The surface that this minibinder covered on the small subunit of anthranilate 1,2-dioxygenase was made up of one helix, a neighbouring strand and several loops, with hydrophobic and charged side chains lying close together.

The target sequence: MTMTEISDTPALRARLRDFYDDYAYCLDEDRLEDWPGFFTEDCHYRVLSRENHDAGLPLGLIYCMNKNMLRDRVTALRETTMFEPRSLRHFISGVRVLEVQGDHIVAQANFAVMESLSDREPTLNMVGRYLDVLRATPEGLAFSRRDCVYDNYRVRTSLIVPI

The starting binder: PTLKEMVLIYKAIIDPIFGEDDPELVRRFYKSVDDVMNAKTDREESVAFHKTQIYKNRLIDLANQ

Structure prediction before any mutation:
Amino acid sequence: MTMTEISDTPALRARLRDFYDDYAYCLDEDRLEDWPGFFTEDCHYRVLSRENHDAGLPLGLIYCMNKNMLRDRVTALRETTMFEPRSLRHFISGVRVLEVQGDHIVAQANFAVMESLSDREPTLNMVGRYLDVLRATPEGLAFSRRDCVYDNYRVRTSLIVPI
Amino acid sequence: PTLKEMVLIYKAIIDPIFGEDDPELVRRFYKSVDDVMNAKTDREESVAFHKTQIYKNRLIDLANQ
Repeated sequence: MTMTEISDTPALRARLRDFYDDYAYCLDEDRLEDWPGFFTEDCHYRVLSRENHDAGLPLGLIYCMNKNMLRDRVTALRETTMFEPRSLRHFISGVRVLEVQGDHIVAQANFAVMESLSDREPTLNMVGRYLDVLRATPEGLAFSRRDCVYDNYRVRTSLIVPI
Repeated sequence: PTLKEMVLIYKAIIDPIFGEDDPELVRRFYKSVDDVMNAKTDREESVAFHKTQIYKNRLIDLANQ
């Protein structure tokens, strides 16, 4: 089927909301092996501070330059000793379409990730914005770029799983 | 920068900070650095690189406590 040029429509925004919700569900349910499937093969994924992002610095808490590196991150997480067990909960809101060109969508959204350890009140893990580029294909949406730009002054870096 | 270049930067950050506070975590960090440098495949390099990031972030977090 020939791809139709994408428009910024209410239907597109609904597809984006569903995709972001599915992504959050995947991570919150610890389905990390499915996480790379949300991305294109040639993707970029980063978790970095607002300061580093604004300065154009490439390094961050998590850095993946293609889907294979996402798979390898999951392998590394499963092979390292993890910290005290906890529940994570993503809250994603304020999804905005910034640009649509051909099959490319530039979007952003707010995120907050809460964490709960056993016998403790939920606390904030990370808060910030997703700065995204997505591709639209007949098979669905996929991230070609996701920058998770956090606003936290201090982040416990040893506790970072995919955001 | 390449994954090897990034890992050498991480090593330079960690070298002056740590002695014996968590010897096993320190050992794992430096082993993962060596694994990146000696990797024979892109996958081995990538997995070791991610472990290096995980251990580096933990070491920095402990140093800031």

The binder met this surface mainly through its third helix, with help from its first. Every structure and binding effect described here came from computation alone, not from measurement.

The first mutant carried D61F, near the end of the binder's third helix, where the aspartate had formed a salt bridge with the target's R156. Set against the starting design, the predicted advantage went to the mutant. F61 rested on the target's R156 and T157, and the backbone of binder N64 gained a hydrogen bond to target R154. A ring lying against this loop probably offered more than an exposed charge pair. D61F was carried forward.

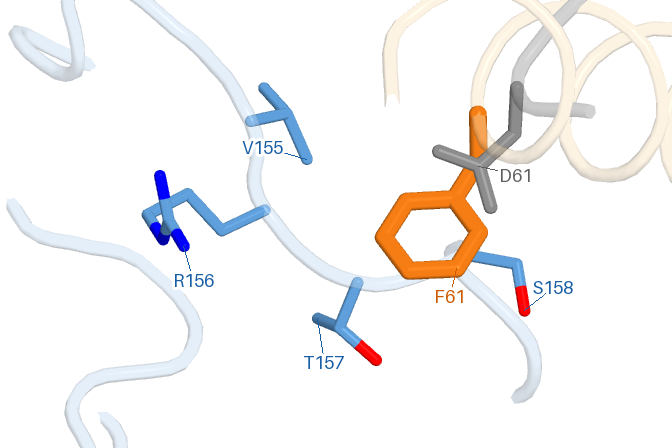
Close-up of D61F beside the target's R156 and T157, with the old side chain gray, the new one orange and target residues blue. These views use one predicted model apiece and draw its polar contacts as dashes; the text follows the consensus of the predictions, so the two can differ.

Q53Y, midway along the same helix, replaced a glutamine that hydrogen-bonded to the target's R73 and Y63 backbone. This form performed far worse in the model than the best design so far. The tyrosine touched target L61, I62 and R73, bonding to the L61 backbone instead, while binder P1 and L3 lost contacts. The bulky ring may have pried the first helix away.

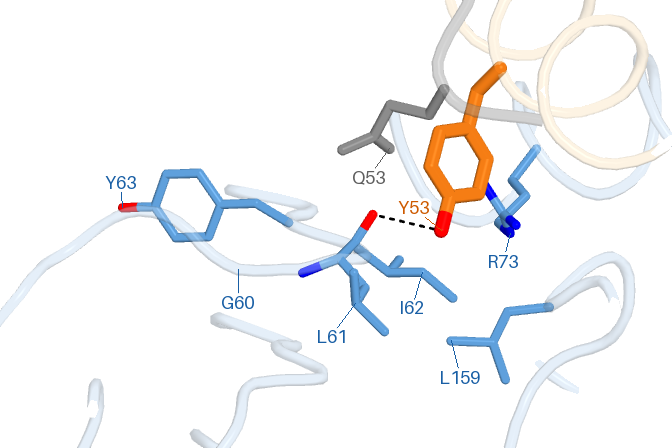
Q53Y near the target's L61, I62, Y63 and R73.

H50N changed a histidine that lay against the target's D72 and R73 and hydrogen-bonded to its M69 backbone. The mutant was predicted to bind less tightly. Asparagine kept that bond and added one to R73, but left D72, and binder F49 lost target Y63. An extra hydrogen bond apparently could not replace the ring's fit.

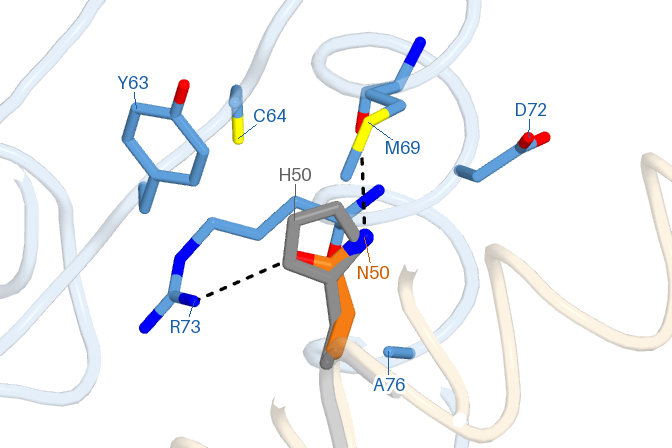
H50N near the target's M69, D72 and R73.

In the first helix, L3F altered a leucine nestled against the target's M65 and M69. The calculations suggested that it greatly weakened binding. Phenylalanine found no lasting partner, and binder P1, M6 and F49 lost contacts too, as though the ring was too large for the site.

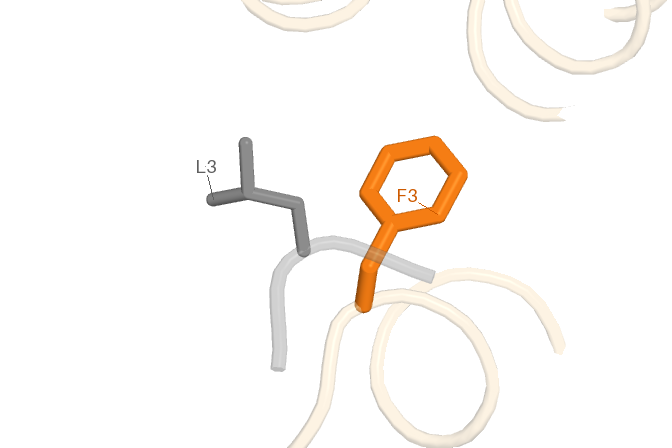
L3F, with the earlier binder superimposed on the new pose.

Q53E put a negative charge on the side chain that bonded to the target's R73 and Y63 backbone. Predicted binding stayed about the same. Glutamate formed a salt bridge with R73 and touched target I62, but the Y63 bond disappeared, as did the bond from binder N64 to target R154. Gains and losses plausibly cancelled, and the mutation was not kept.

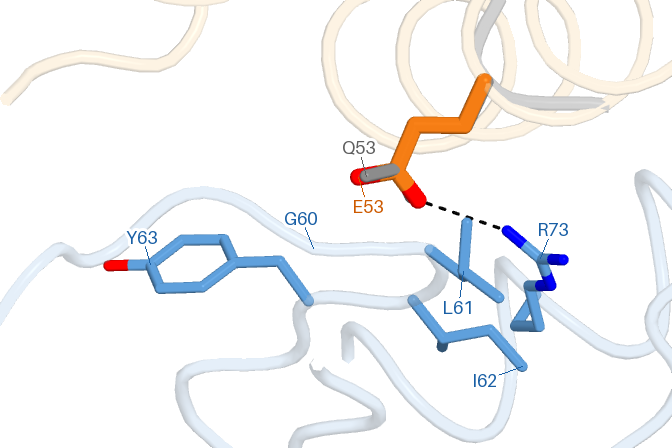
Q53E near the target's I62, Y63 and R73.

The next mutant combined M6R and V47L. Binder M6 had touched the target's L59 and Y63, and V47 its D72, T75 and A76. The computed comparison with the best design so far favored the mutant. R6 lay against target P58 and Y63 and hydrogen-bonded to the P58 backbone, while L47 kept D72 and T75. Binder L3 also reached target Y63, and binder K56 bonded to the target's G60 backbone. Both helices may have settled more snugly, though neither mutation could be credited alone. Both were carried forward.

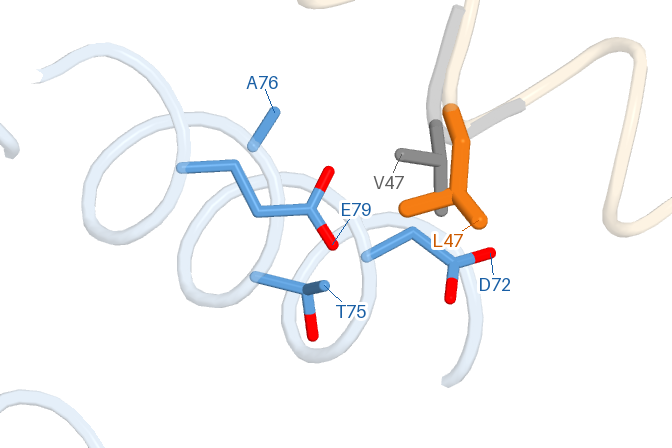
V47L near the target's D72, T75 and A76.

R6A and K51E were then made together, removing the arginine at the target's P58 and Y63 and a lysine that touched its A76 and formed a salt bridge with its E79. This form was modelled as performing worse. A6 touched only target L59, and E51 had no stable partner. Repulsion from E79 was a plausible cause, but it could not be separated from the loss of the arginine.

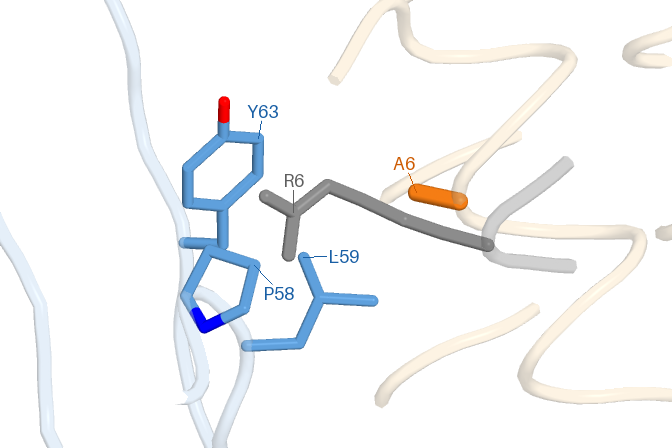
R6A near the target's P58, L59 and Y63.

Another pair, L3M and R28M, changed the leucine on the target's Y63, M65 and M69 and a second-helix arginine on its M82. The mutant was expected to bind less tightly. M28 still touched M82, whereas M3 retained only M69. That pointed to position 3, without proving it responsible.

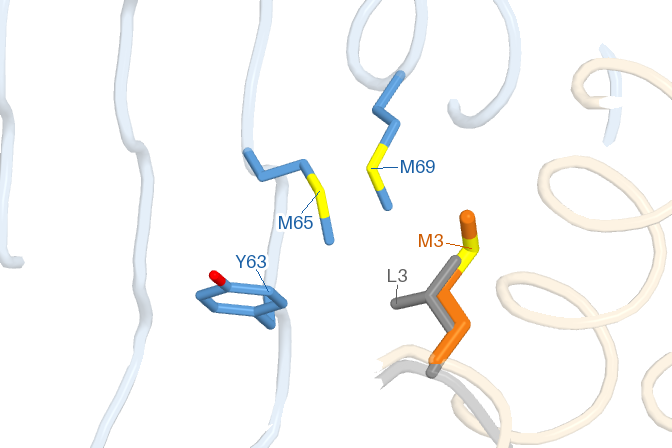
L3M near the target's Y63, M65 and M69.

R6H, on its own, replaced the arginine that touched the target's P58 and Y63 and bonded to the P58 backbone. The prediction was that it left binding essentially unchanged. Histidine kept only Y63, while binder Q53 regained a hydrogen bond to target R73. The P58 bond therefore seemed dispensable. Arginine stayed.

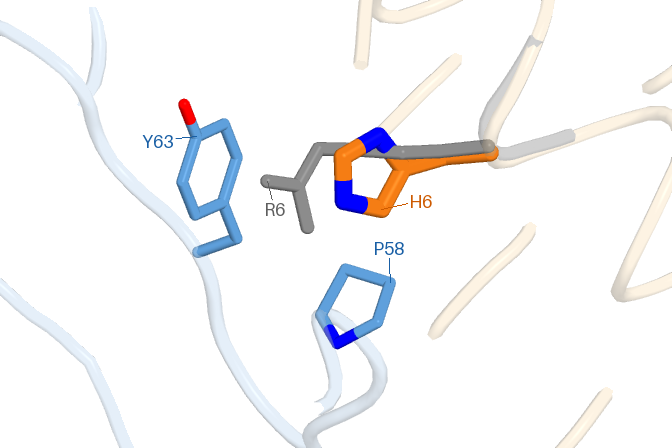
R6H near the target's P58 and Y63.

L3A shortened the leucine that sat on the target's Y63, M65 and M69. Computed binding deteriorated sharply. Alanine held on to none of them, and binder Q53 lost its contacts with the target strand. Together with L3F, this suggested a hydrophobic site that required a particular size and shape.

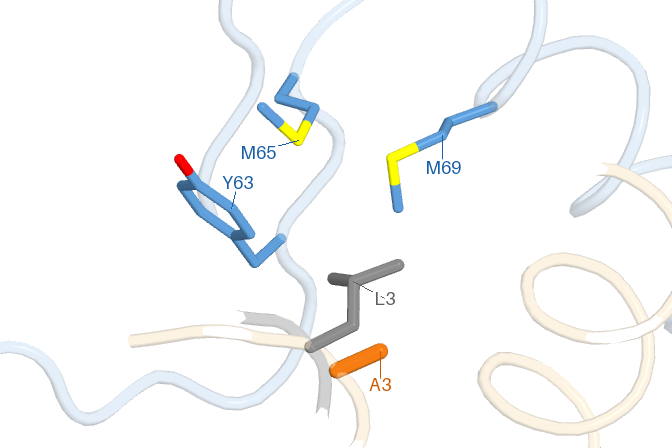
L3A near the target's Y63, M65 and M69.

I9E and F61Y came as a pair. Binder I9 had only grazed the target's P58 and L59, while F61 lay along its R156, T157 and S158. The predicted advantage remained with the best design so far. Y61 kept the same partners and E9 just brushed L59, but binder Q53 and K56 lost their bonds to the target's backbone. A charge beside a hydrophobic loop may have been unwelcome, although the added hydroxyl could not be ruled out.

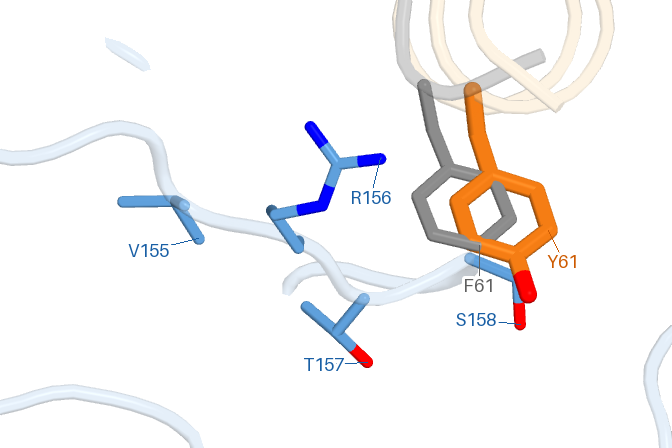
F61Y near the target's R156, T157 and S158.

H50F exchanged the histidine at the target's M69, D72 and R73 for a nonpolar ring. In the model, this form performed worse. Phenylalanine touched those residues and target C64, but could not hydrogen-bond to the M69 backbone, and binder L3 lost target Y63 and M65. Taken with H50N, this implied that the site suited a side chain that was both flat and polar.

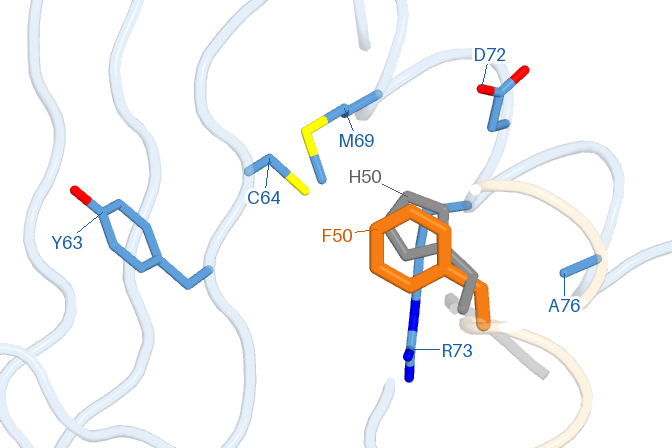
H50F near the target's C64, M69, D72 and R73.

Q53E was tried again, now alongside R6 and L47, where the glutamine touched the target's I62 and bonded to its Y63 backbone. The mutant was predicted to bind more tightly than the best design so far. Glutamate preserved both contacts and added a salt bridge with target R73, to which binder H50 also gained a hydrogen bond. This time the charge pair came without sacrificing the backbone bond, which may explain the different result and shows why a mutation can deserve retesting in a new background. Q53E was carried forward.

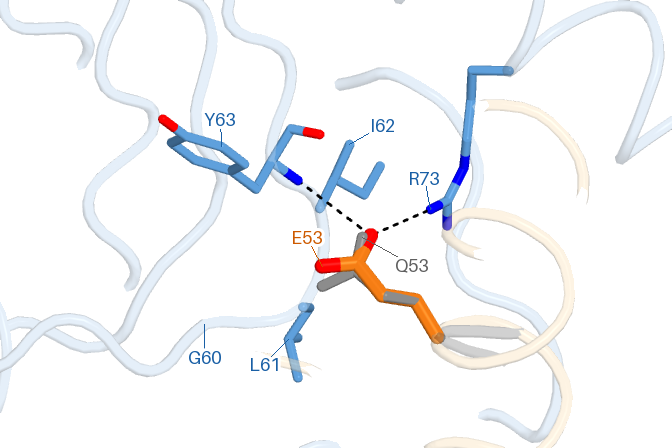
Q53E in the later background, near the target's I62, Y63 and R73.

F49I removed a third-helix ring that rested on the target's Y63 and M69. The calculations indicated that it weakened binding. Isoleucine made no persistent contact, and binder L3 also lost Y63. The shorter, branched side chain probably could not reach the patch that F49 had shared with L3.

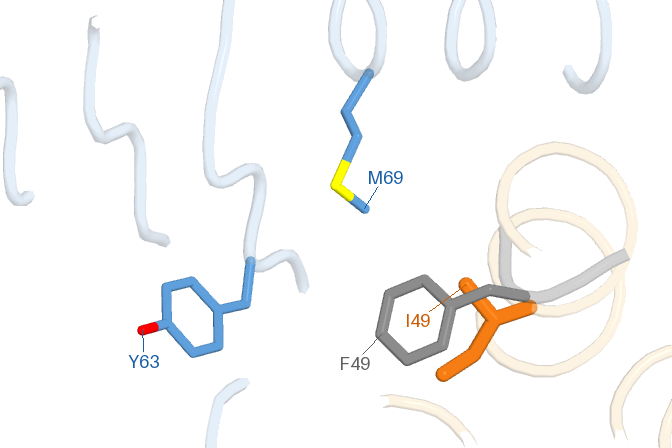
F49I near the target's Y63 and M69.

Y55F took the hydroxyl off a tyrosine lying against the target's T80. Modelled binding persisted about unchanged. Phenylalanine made the same contact, so the hydroxyl seemed to add little. The mutation was not kept.

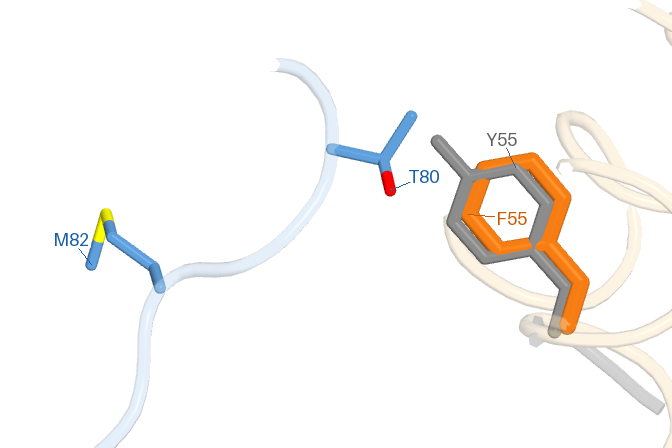
Y55F near the target's T80 and M82.

I9A trimmed an isoleucine that now touched the target's L59. Against the best design so far, the predicted result was a tie. Alanine still reached L59, and binder R6 joined it there, suggesting that bulk was unnecessary at this edge. Isoleucine stayed.

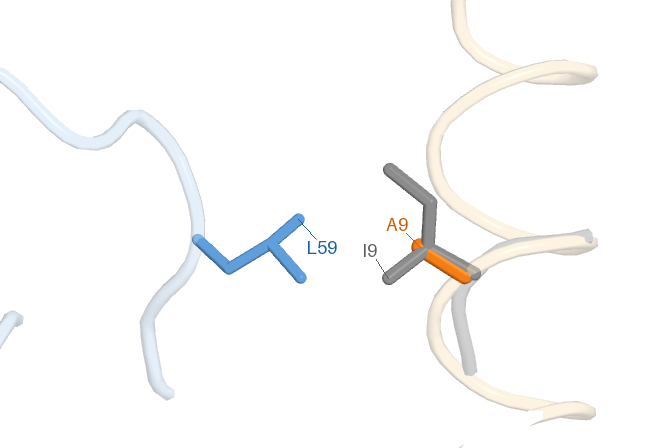
I9A near the target's L59.

F61W enlarged the ring on the target's R156, T157 and S158. This form performed on a par with the best design so far in the model. Tryptophan met the same residues, so its extra area apparently found nothing more to use. Phenylalanine stayed.

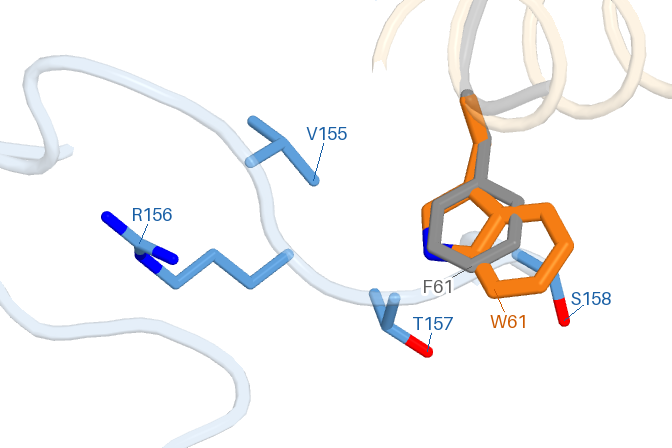
F61W near the target's R156, T157 and S158.

The best design overall carried M6R, V47L, Q53E and D61F. It was predicted to bind far better than the start, with a confidently modelled interface.

Its sequence: PTLKERVLIYKAIIDPIFGEDDPELVRRFYKSVDDVMNAKTDREESLAFHKTEIYKNRLIFLANQ

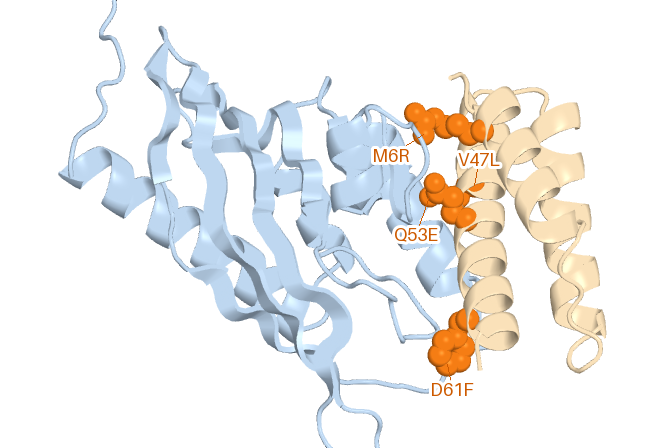
The final complex, with the target pale blue, the binder pale orange and the side chains that differ from the start as orange spheres.

For this target, the predictions favored leucine at binder position 3 and phenylalanine at 49, together covering the target's hydrophobic Y63, M65 and M69 patch. They favored histidine at 50, against the target helix, and glutamate at 53 when it could engage both target R73 and the Y63 backbone. At binder position 61, phenylalanine or tryptophan suited the target's R156 to S158 loop better than aspartate did. The favored design also held the target helix through binder R43, S46, L47, K51 and I54, though none was tested alone. Binder position 6 accepted arginine or histidine, 9 accepted alanine, and 55 did not need its hydroxyl.

The predictions argued against shrinking binder L3 or making it aromatic, removing the ring at 49, giving up either the ring or its polarity at 50, and placing tyrosine at 53. Less certainly, since these mutations came in pairs, they also disfavored acidic side chains facing the target's E79 or L59.